Student: The target is the 30S ribosome-binding factor RbfA: MISFRMQRINRELLREISILLQSEIKDERARKAVLIEVDCSRDLSHAKVYYTTLRREDRDEVQKGLEKASKLIRAILGKQMHLRQIPELRFEYDVVEEKARKLEAVLDSIKFTEDERKEGSEKNQ

The starting nanobody, numbered sequentially along its chain, is: QVQLQESGGGLVQPGGSLRLSCAASGTTFGSYLLGWYRQAPGKERELVASITRGGRAQYAESVEGRFTISRDNVKNTLYLQMNSLKPEDTAMYYCRDFINQSWGQGTQVTVSS

Tutor: Every structure here is a model, and every verdict on binding is a prediction drawn from it, with nothing measured.

Student: The first step puts aspartate in place of the binder's Gly55 and tryptophan in place of its Phe98. What happens?

Tutor: Predicted binding is far weaker. Gly55, in CDR2, has no lasting contact, while Phe98, in CDR3, rests against Val34 and Ile36 on a target strand. The variant finds no reliable pose. A larger ring may crowd that hydrophobic patch, but either mutation could be responsible.

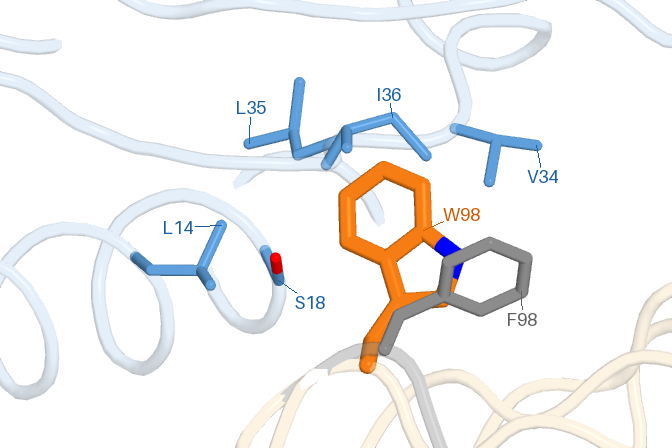
Tryptophan in place of Phe98, overlaid on the earlier pose near target Val34 and Ile36, with the old side chain gray, the new one orange and target residues blue. The close-ups each come from a single predicted structure, whose polar contacts are dashed; the text follows the consensus of the predictions, so the two can differ.

Student: What about phenylalanine in place of Leu33, alone?

Tutor: That is predicted to destabilize the complex severely. Leu33, in CDR1, lies against the target's Val34, and with phenylalanine the binder cannot be placed with confidence. Both are hydrophobic, so I suspect the rigid ring is the wrong shape.

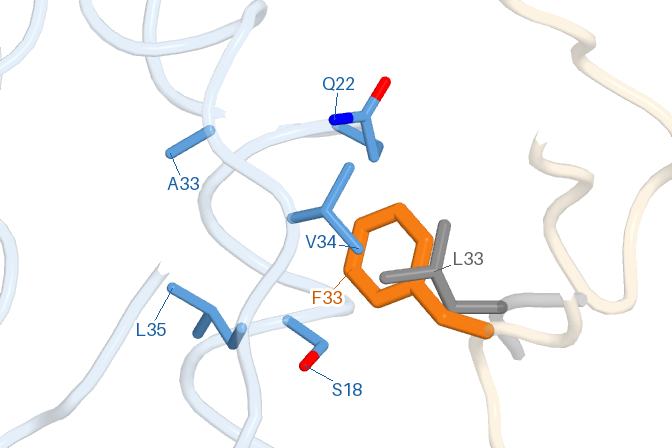
Phenylalanine in place of Leu33, near target Gln22, Ala33 and Val34.

Student: Next come leucine in place of Ser50, serine in place of Gly54 and glutamate in place of Ile99.

Tutor: The predicted effect is strongly negative. In CDR2, Ser50 grazes the target's Val34 and Leu54, and Gly54 makes no regular contact. Ile99, in CDR3, leans on Arg15 of a target helix. Glutamate might seem a natural partner for arginine, but no credible pose emerges, and the three mutations cannot be separated.

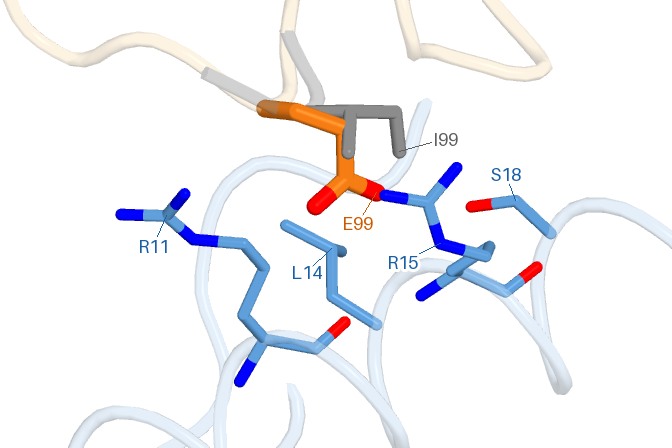
Glutamate in place of Ile99, overlaid on the earlier pose near target Arg11, Leu14 and Arg15.

Student: And tyrosine in place of Ser31, tryptophan in place of Arg56 and methionine in place of Arg96?

Tutor: They are predicted to impair binding badly, leaving the pose uncertain. Ser31 has no stable contact, and Arg96 only brushes the target's Ile36. Arg56, in CDR2, has the most to lose: despite the nearby positive charge of target Arg31, it hydrogen-bonds to that residue's backbone and forms a salt bridge with Glu28. Tryptophan cannot supply that bridge, which may contribute.

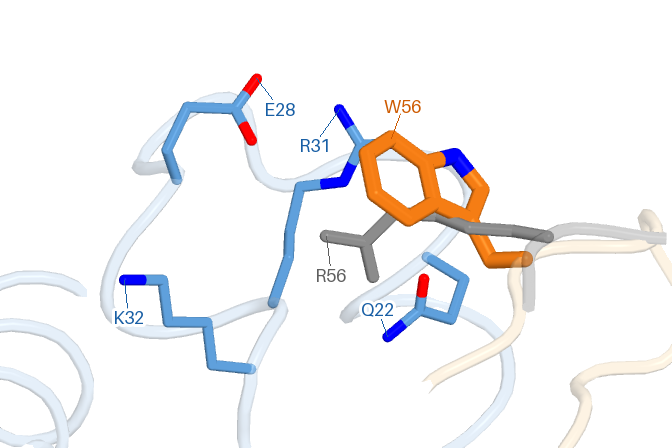
Tryptophan in place of Arg56, near target Glu28, Arg31 and Lys32.

Student: Suppose we take valine in place of Leu33, asparagine in place of Tyr59 and tryptophan in place of Phe98.

Tutor: That combination is predicted to be very damaging, with no dependable pose. Both Leu33 and Phe98 meet the target's Val34, so this step reshapes two sides of one contact. It also removes the CDR2 ring of Tyr59, which skims target Leu54 and Arg55.

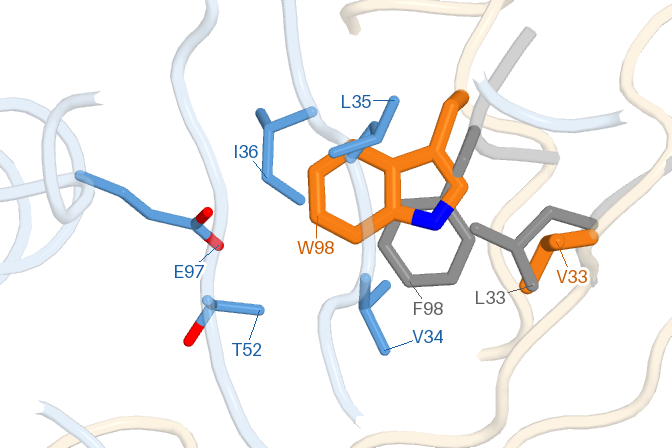
Tryptophan in place of Phe98 and valine in place of Leu33, overlaid on the earlier pose near target Val34, Leu35 and Ile36.

Student: How about tyrosine in place of Gly55, isoleucine in place of Arg96 and tyrosine in place of Ile99?

Tutor: Predicted binding is much weaker, and the model settles on no placement. Of the three original residues, only Ile99 has a substantial contact, with the target's Arg15. A ring might fit poorly against that helix, though losing glycine's backbone flexibility could also matter.

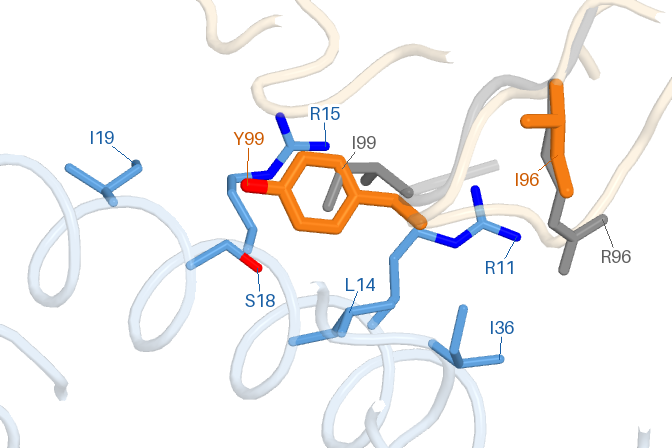
Tyrosine in place of Ile99 and isoleucine in place of Arg96, overlaid on the earlier pose near target Arg15, Ser18 and Ile36.

Student: Now threonine in place of Ser31, phenylalanine in place of Leu33 and glutamate in place of Gly55.

Tutor: This step is predicted to destabilize the complex greatly, again without a trustworthy pose. Phenylalanine alone already does that where Leu33 meets the target's Val34. The other mutations, at positions without lasting contacts, do not rescue it.

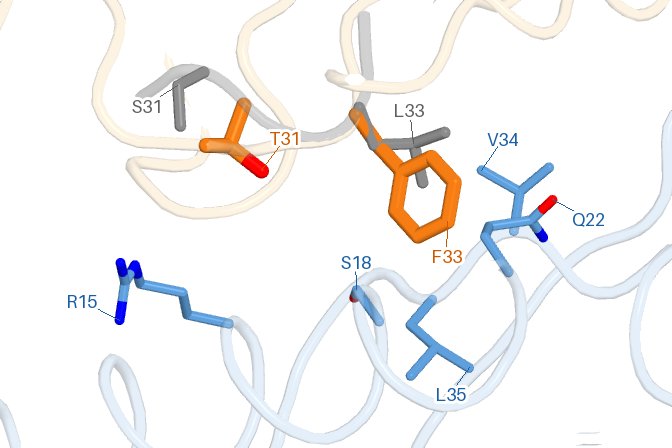
Phenylalanine in place of Leu33 and threonine in place of Ser31, near target Arg15, Gln22 and Val34.

Student: What does histidine in place of Ser50 do by itself?

Tutor: Its predicted effect is sharply negative. Serine sits just within reach of the target's Val34 and Leu54, whereas histidine yields no convincing pose. Since the leucine variant also fares badly, I infer that there is room here for only a small side chain.

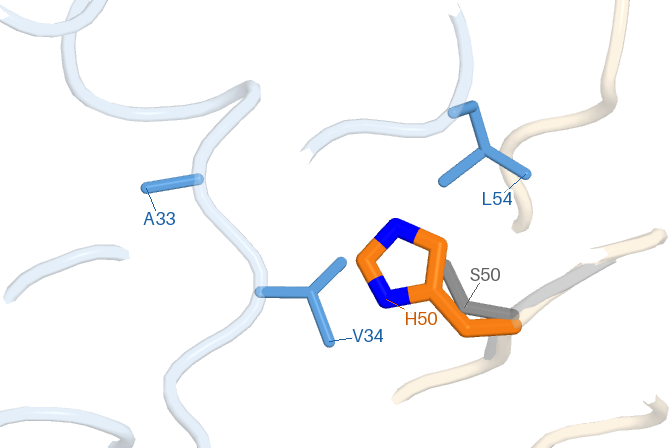
Histidine in place of Ser50, overlaid on the earlier pose near target Ala33, Val34 and Leu54.

Student: Then methionine in place of Leu33, aspartate in place of Thr52 and methionine in place of Arg96?

Tutor: These are predicted to be tolerated, with essentially no change, so the starting design remains the running best. Flexible Met33 keeps the contact with the target's Val34, and Asp52, in CDR2, lies against Gln22 as threonine does. Met96 trades a faint touch on Ile36 for one on Lys99. Preserving the main contacts probably explains the tie.

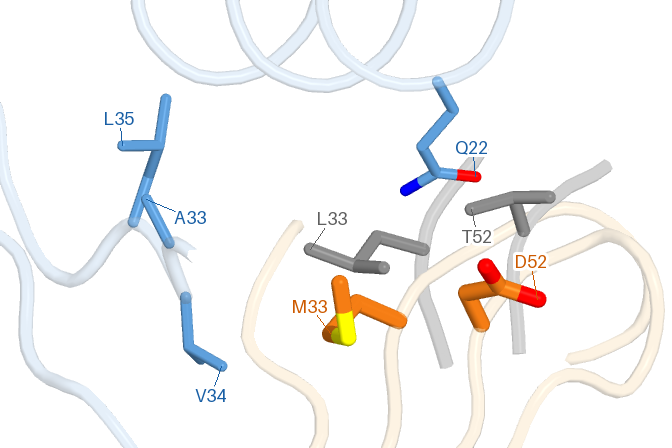
Methionine in place of Leu33 and aspartate in place of Thr52, near target Gln22 and Val34.

Student: Consider aspartate in place of Thr28 and phenylalanine in place of Tyr59.

Tutor: Predicted binding is stronger, and this becomes the running best. Position 28, in CDR1, has no steady partner before or after, and Phe59 skims the target's Leu54 and Arg55 just as tyrosine does. Framework Glu44 also comes near the like charge of target Glu97. These contacts do not explain the gain.

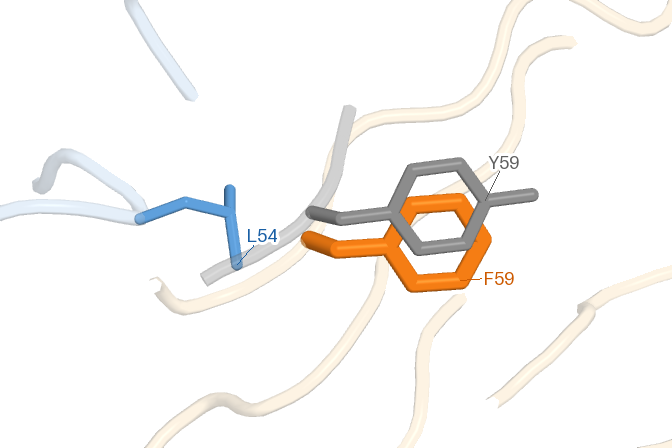
Phenylalanine in place of Tyr59, near target Leu54.

Student: On that design, what about tryptophan in place of Phe59 and leucine in place of Ile99?

Tutor: The pair is predicted to impair binding severely, and no reliable pose remains. Phe59 has only light contacts, while Ile99 now rests on the target's Leu14 and Arg15. Leucine differs from isoleucine only in its branching, so either shape matters greatly there or the larger ring at 59 is disruptive.

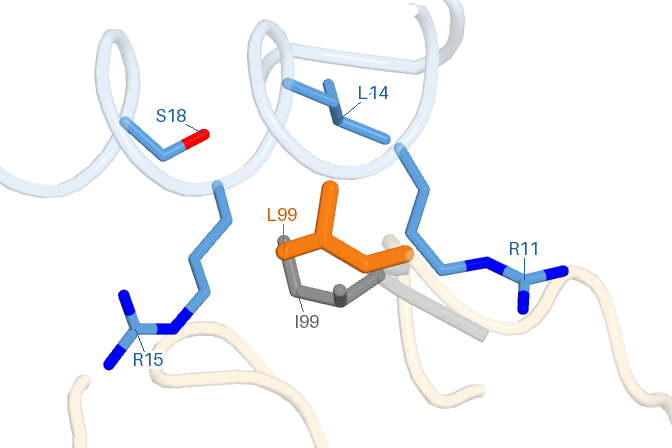
Leucine in place of Ile99, overlaid on the earlier pose near target Leu14 and Arg15.

Student: And glutamate in place of Leu33, with nothing else?

Tutor: That is predicted to be advantageous, giving a new running best. Glu33 still lies against the target's Val34, presumably through its carbon chain, and gains no salt bridge. Elsewhere, the binder's Tyr32 now meets Arg15, and Glu44 moves clear of Glu97. The benefit may come from a small adjustment of the whole pose.

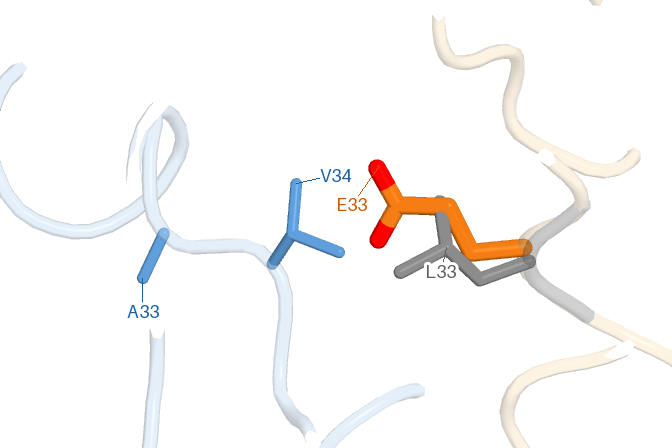
Glutamate in place of Leu33, with the old binder overlaid on the new pose, near target Ala33 and Val34.

Student: Next are serine in place of Gly30, aspartate in place of Gly54 and tyrosine in place of Phe59.

Tutor: Together they are predicted to improve binding, and all three enter the running best. Neither Ser30 nor Asp54 gains a lasting contact. The restored Tyr59 makes a backbone hydrogen bond with Arg55 in a target loop, and the binder's Arg56 settles against Arg31. Those contacts may help, but no single mutation can take the credit.

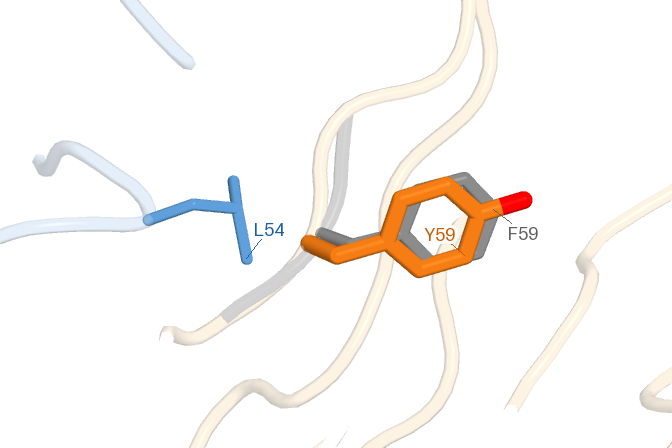
Tyrosine in place of Phe59, near target Leu54.

Student: What follows from glutamine in place of Arg56, tryptophan in place of Phe98 and tryptophan in place of Ile99?

Tutor: The predicted effect is heavily negative, with no credible pose. This step disturbs Arg56 on the target's Arg31, Phe98 on Val34 and Ile36, and Ile99, which lies on Arg15 and has a backbone hydrogen bond with Arg11. Two adjacent tryptophans may be more than this surface can accommodate.

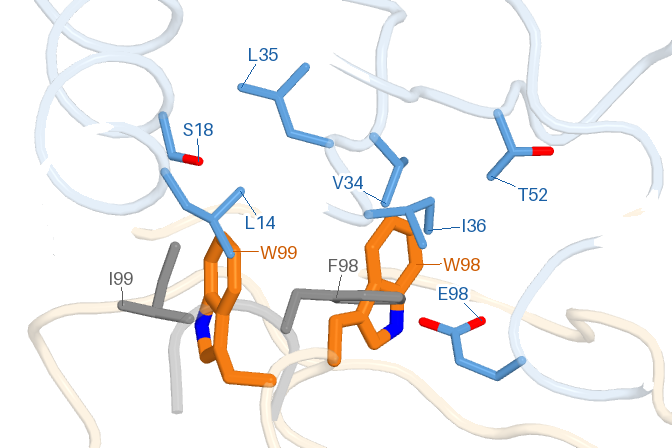
Tryptophan in place of both Phe98 and Ile99, overlaid on the earlier pose near target Leu14, Val34 and Ile36.

Student: How do arginine in place of Tyr32, phenylalanine in place of Tyr59 and glutamine in place of Asn100 fare?

Tutor: Predicted binding is far weaker. Arg32 loses tyrosine's light touch on the target's Arg15, Phe59 lacks the bond with Arg55, and the longer Gln100, in CDR3, merely brushes Arg11 where asparagine hydrogen-bonds to it. Arg56 also loses its bond to the backbone of Arg31. A new contact between binder Arg53 and target Ile19 apparently cannot offset these losses.

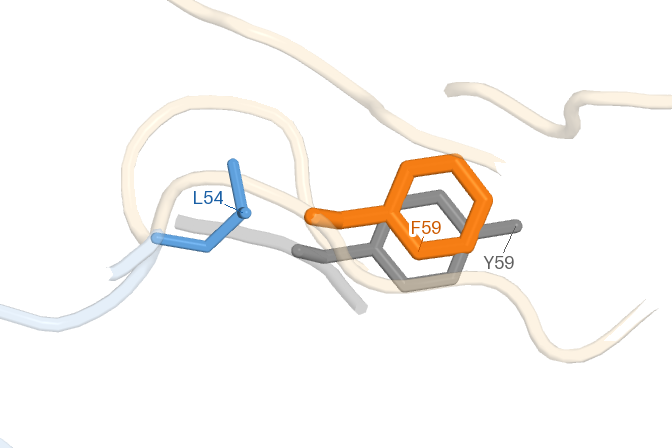
Phenylalanine in place of Tyr59, near target Leu54.

Student: What about glutamine in place of Glu33, serine in place of Thr52 and asparagine in place of Asp54?

Tutor: They are predicted to destabilize the complex, though less drastically. Gln33 rests on the target's Val34, which Glu33 by now only grazes. Ser52 keeps the contact with Gln22, and Asn54 just reaches it. Arg56 exchanges its bond to the Arg31 backbone for a salt bridge with Glu28. That exchange, or removing two negative charges near an arginine-rich surface, could be the cost.

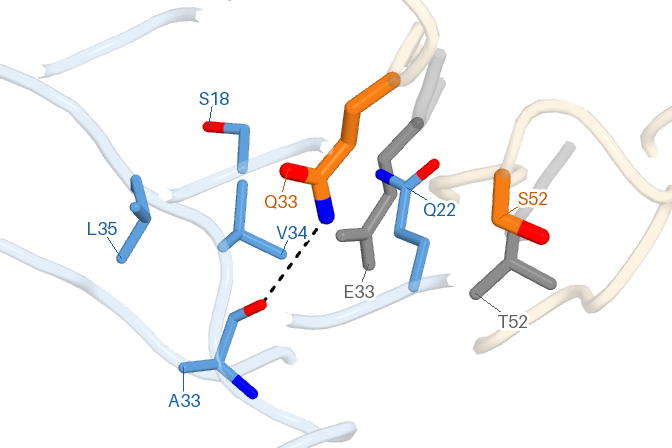
Glutamine in place of Glu33 and serine in place of Thr52, near target Gln22 and Val34.

Student: And aspartate in place of Tyr59, leucine in place of Phe98 and glutamine in place of Ile99?

Tutor: Those are predicted to be highly damaging. Asp59 gains a salt bridge with the target's Arg55, but framework Glu64 loses its own. Leu98 only skims Leu14 and Val34, and Gln99 hydrogen-bonds to Ser18 instead of holding Arg11 and Arg15. The binder's Asn100 lets go of Arg11, and its Gln101 of Leu14, although Leu47 gains contact with Val34. The new polar bonds seem a poor trade for a well-seated CDR3.

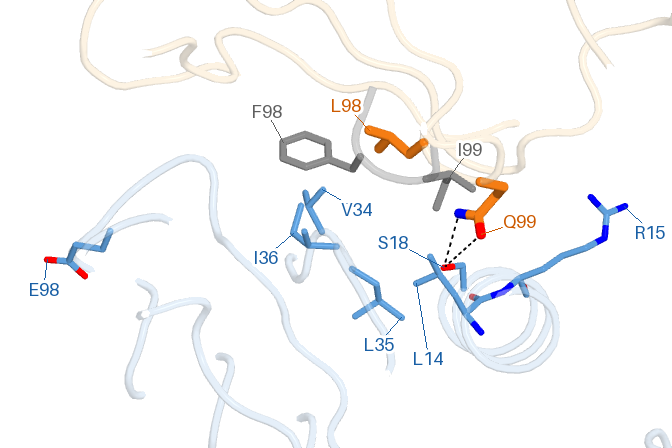
Glutamine in place of Ile99 and leucine in place of Phe98, near target Arg15, Ser18, Val34 and Ile36.

Student: Which design is best overall, then?

Tutor: The one from the thirteenth step, with a confidently modelled interface and far stronger predicted binding than the start. It carries Asp28, Ser30, Glu33 and Asp54, with Tyr59 restored: QVQLQESGGGLVQPGGSLRLSCAASGTDFSSYELGWYRQAPGKERELVASITRDGRAQYAESVEGRFTISRDNVKNTLYLQMNSLKPEDTAMYYCRDFINQSWGQGTQVTVSS

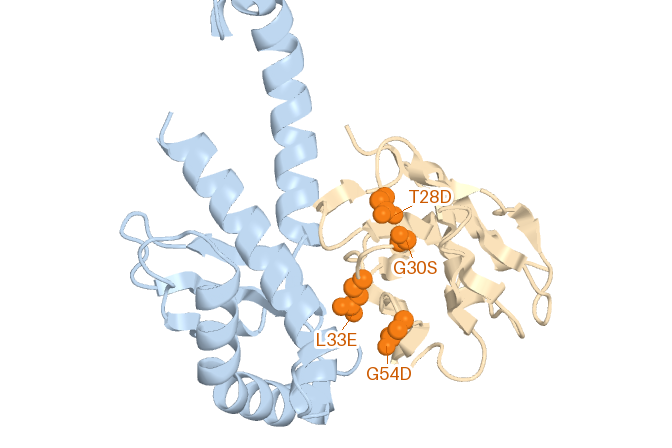
The whole final complex, with the target pale blue, the binder pale orange and side chains that differ from the start as orange spheres.

Student: So what does this target want from a binder?

Tutor: The predictions favor keeping CDR3 intact: the Phe98 ring on the target's Val34 and Ile36, branched Ile99 on Arg15, short polar Asn100 bonded to Arg11, and Gln101 reaching Leu14 and the Ile36 backbone. In CDR2 they favor a small residue at 52 against target Gln22, long Arg56 along Arg31, Gln58 on Lys32 and Leu54, and Tyr59 beside Arg55. From the framework, hydrophobic Leu47 covers target Leu54 and acidic Glu64 pairs with Arg55.

At binder position 33 they favor a flexible, unbranched side chain, with glutamate the only mutation predicted to help on its own. Aspartates at 28 and 54 accompany gains without being isolated. The clearest things to avoid are phenylalanine at 33 and histidine at 50. Every variant that replaces Gly55, Arg56, Phe98 or Ile99 also has much weaker predicted binding, though always alongside other mutations.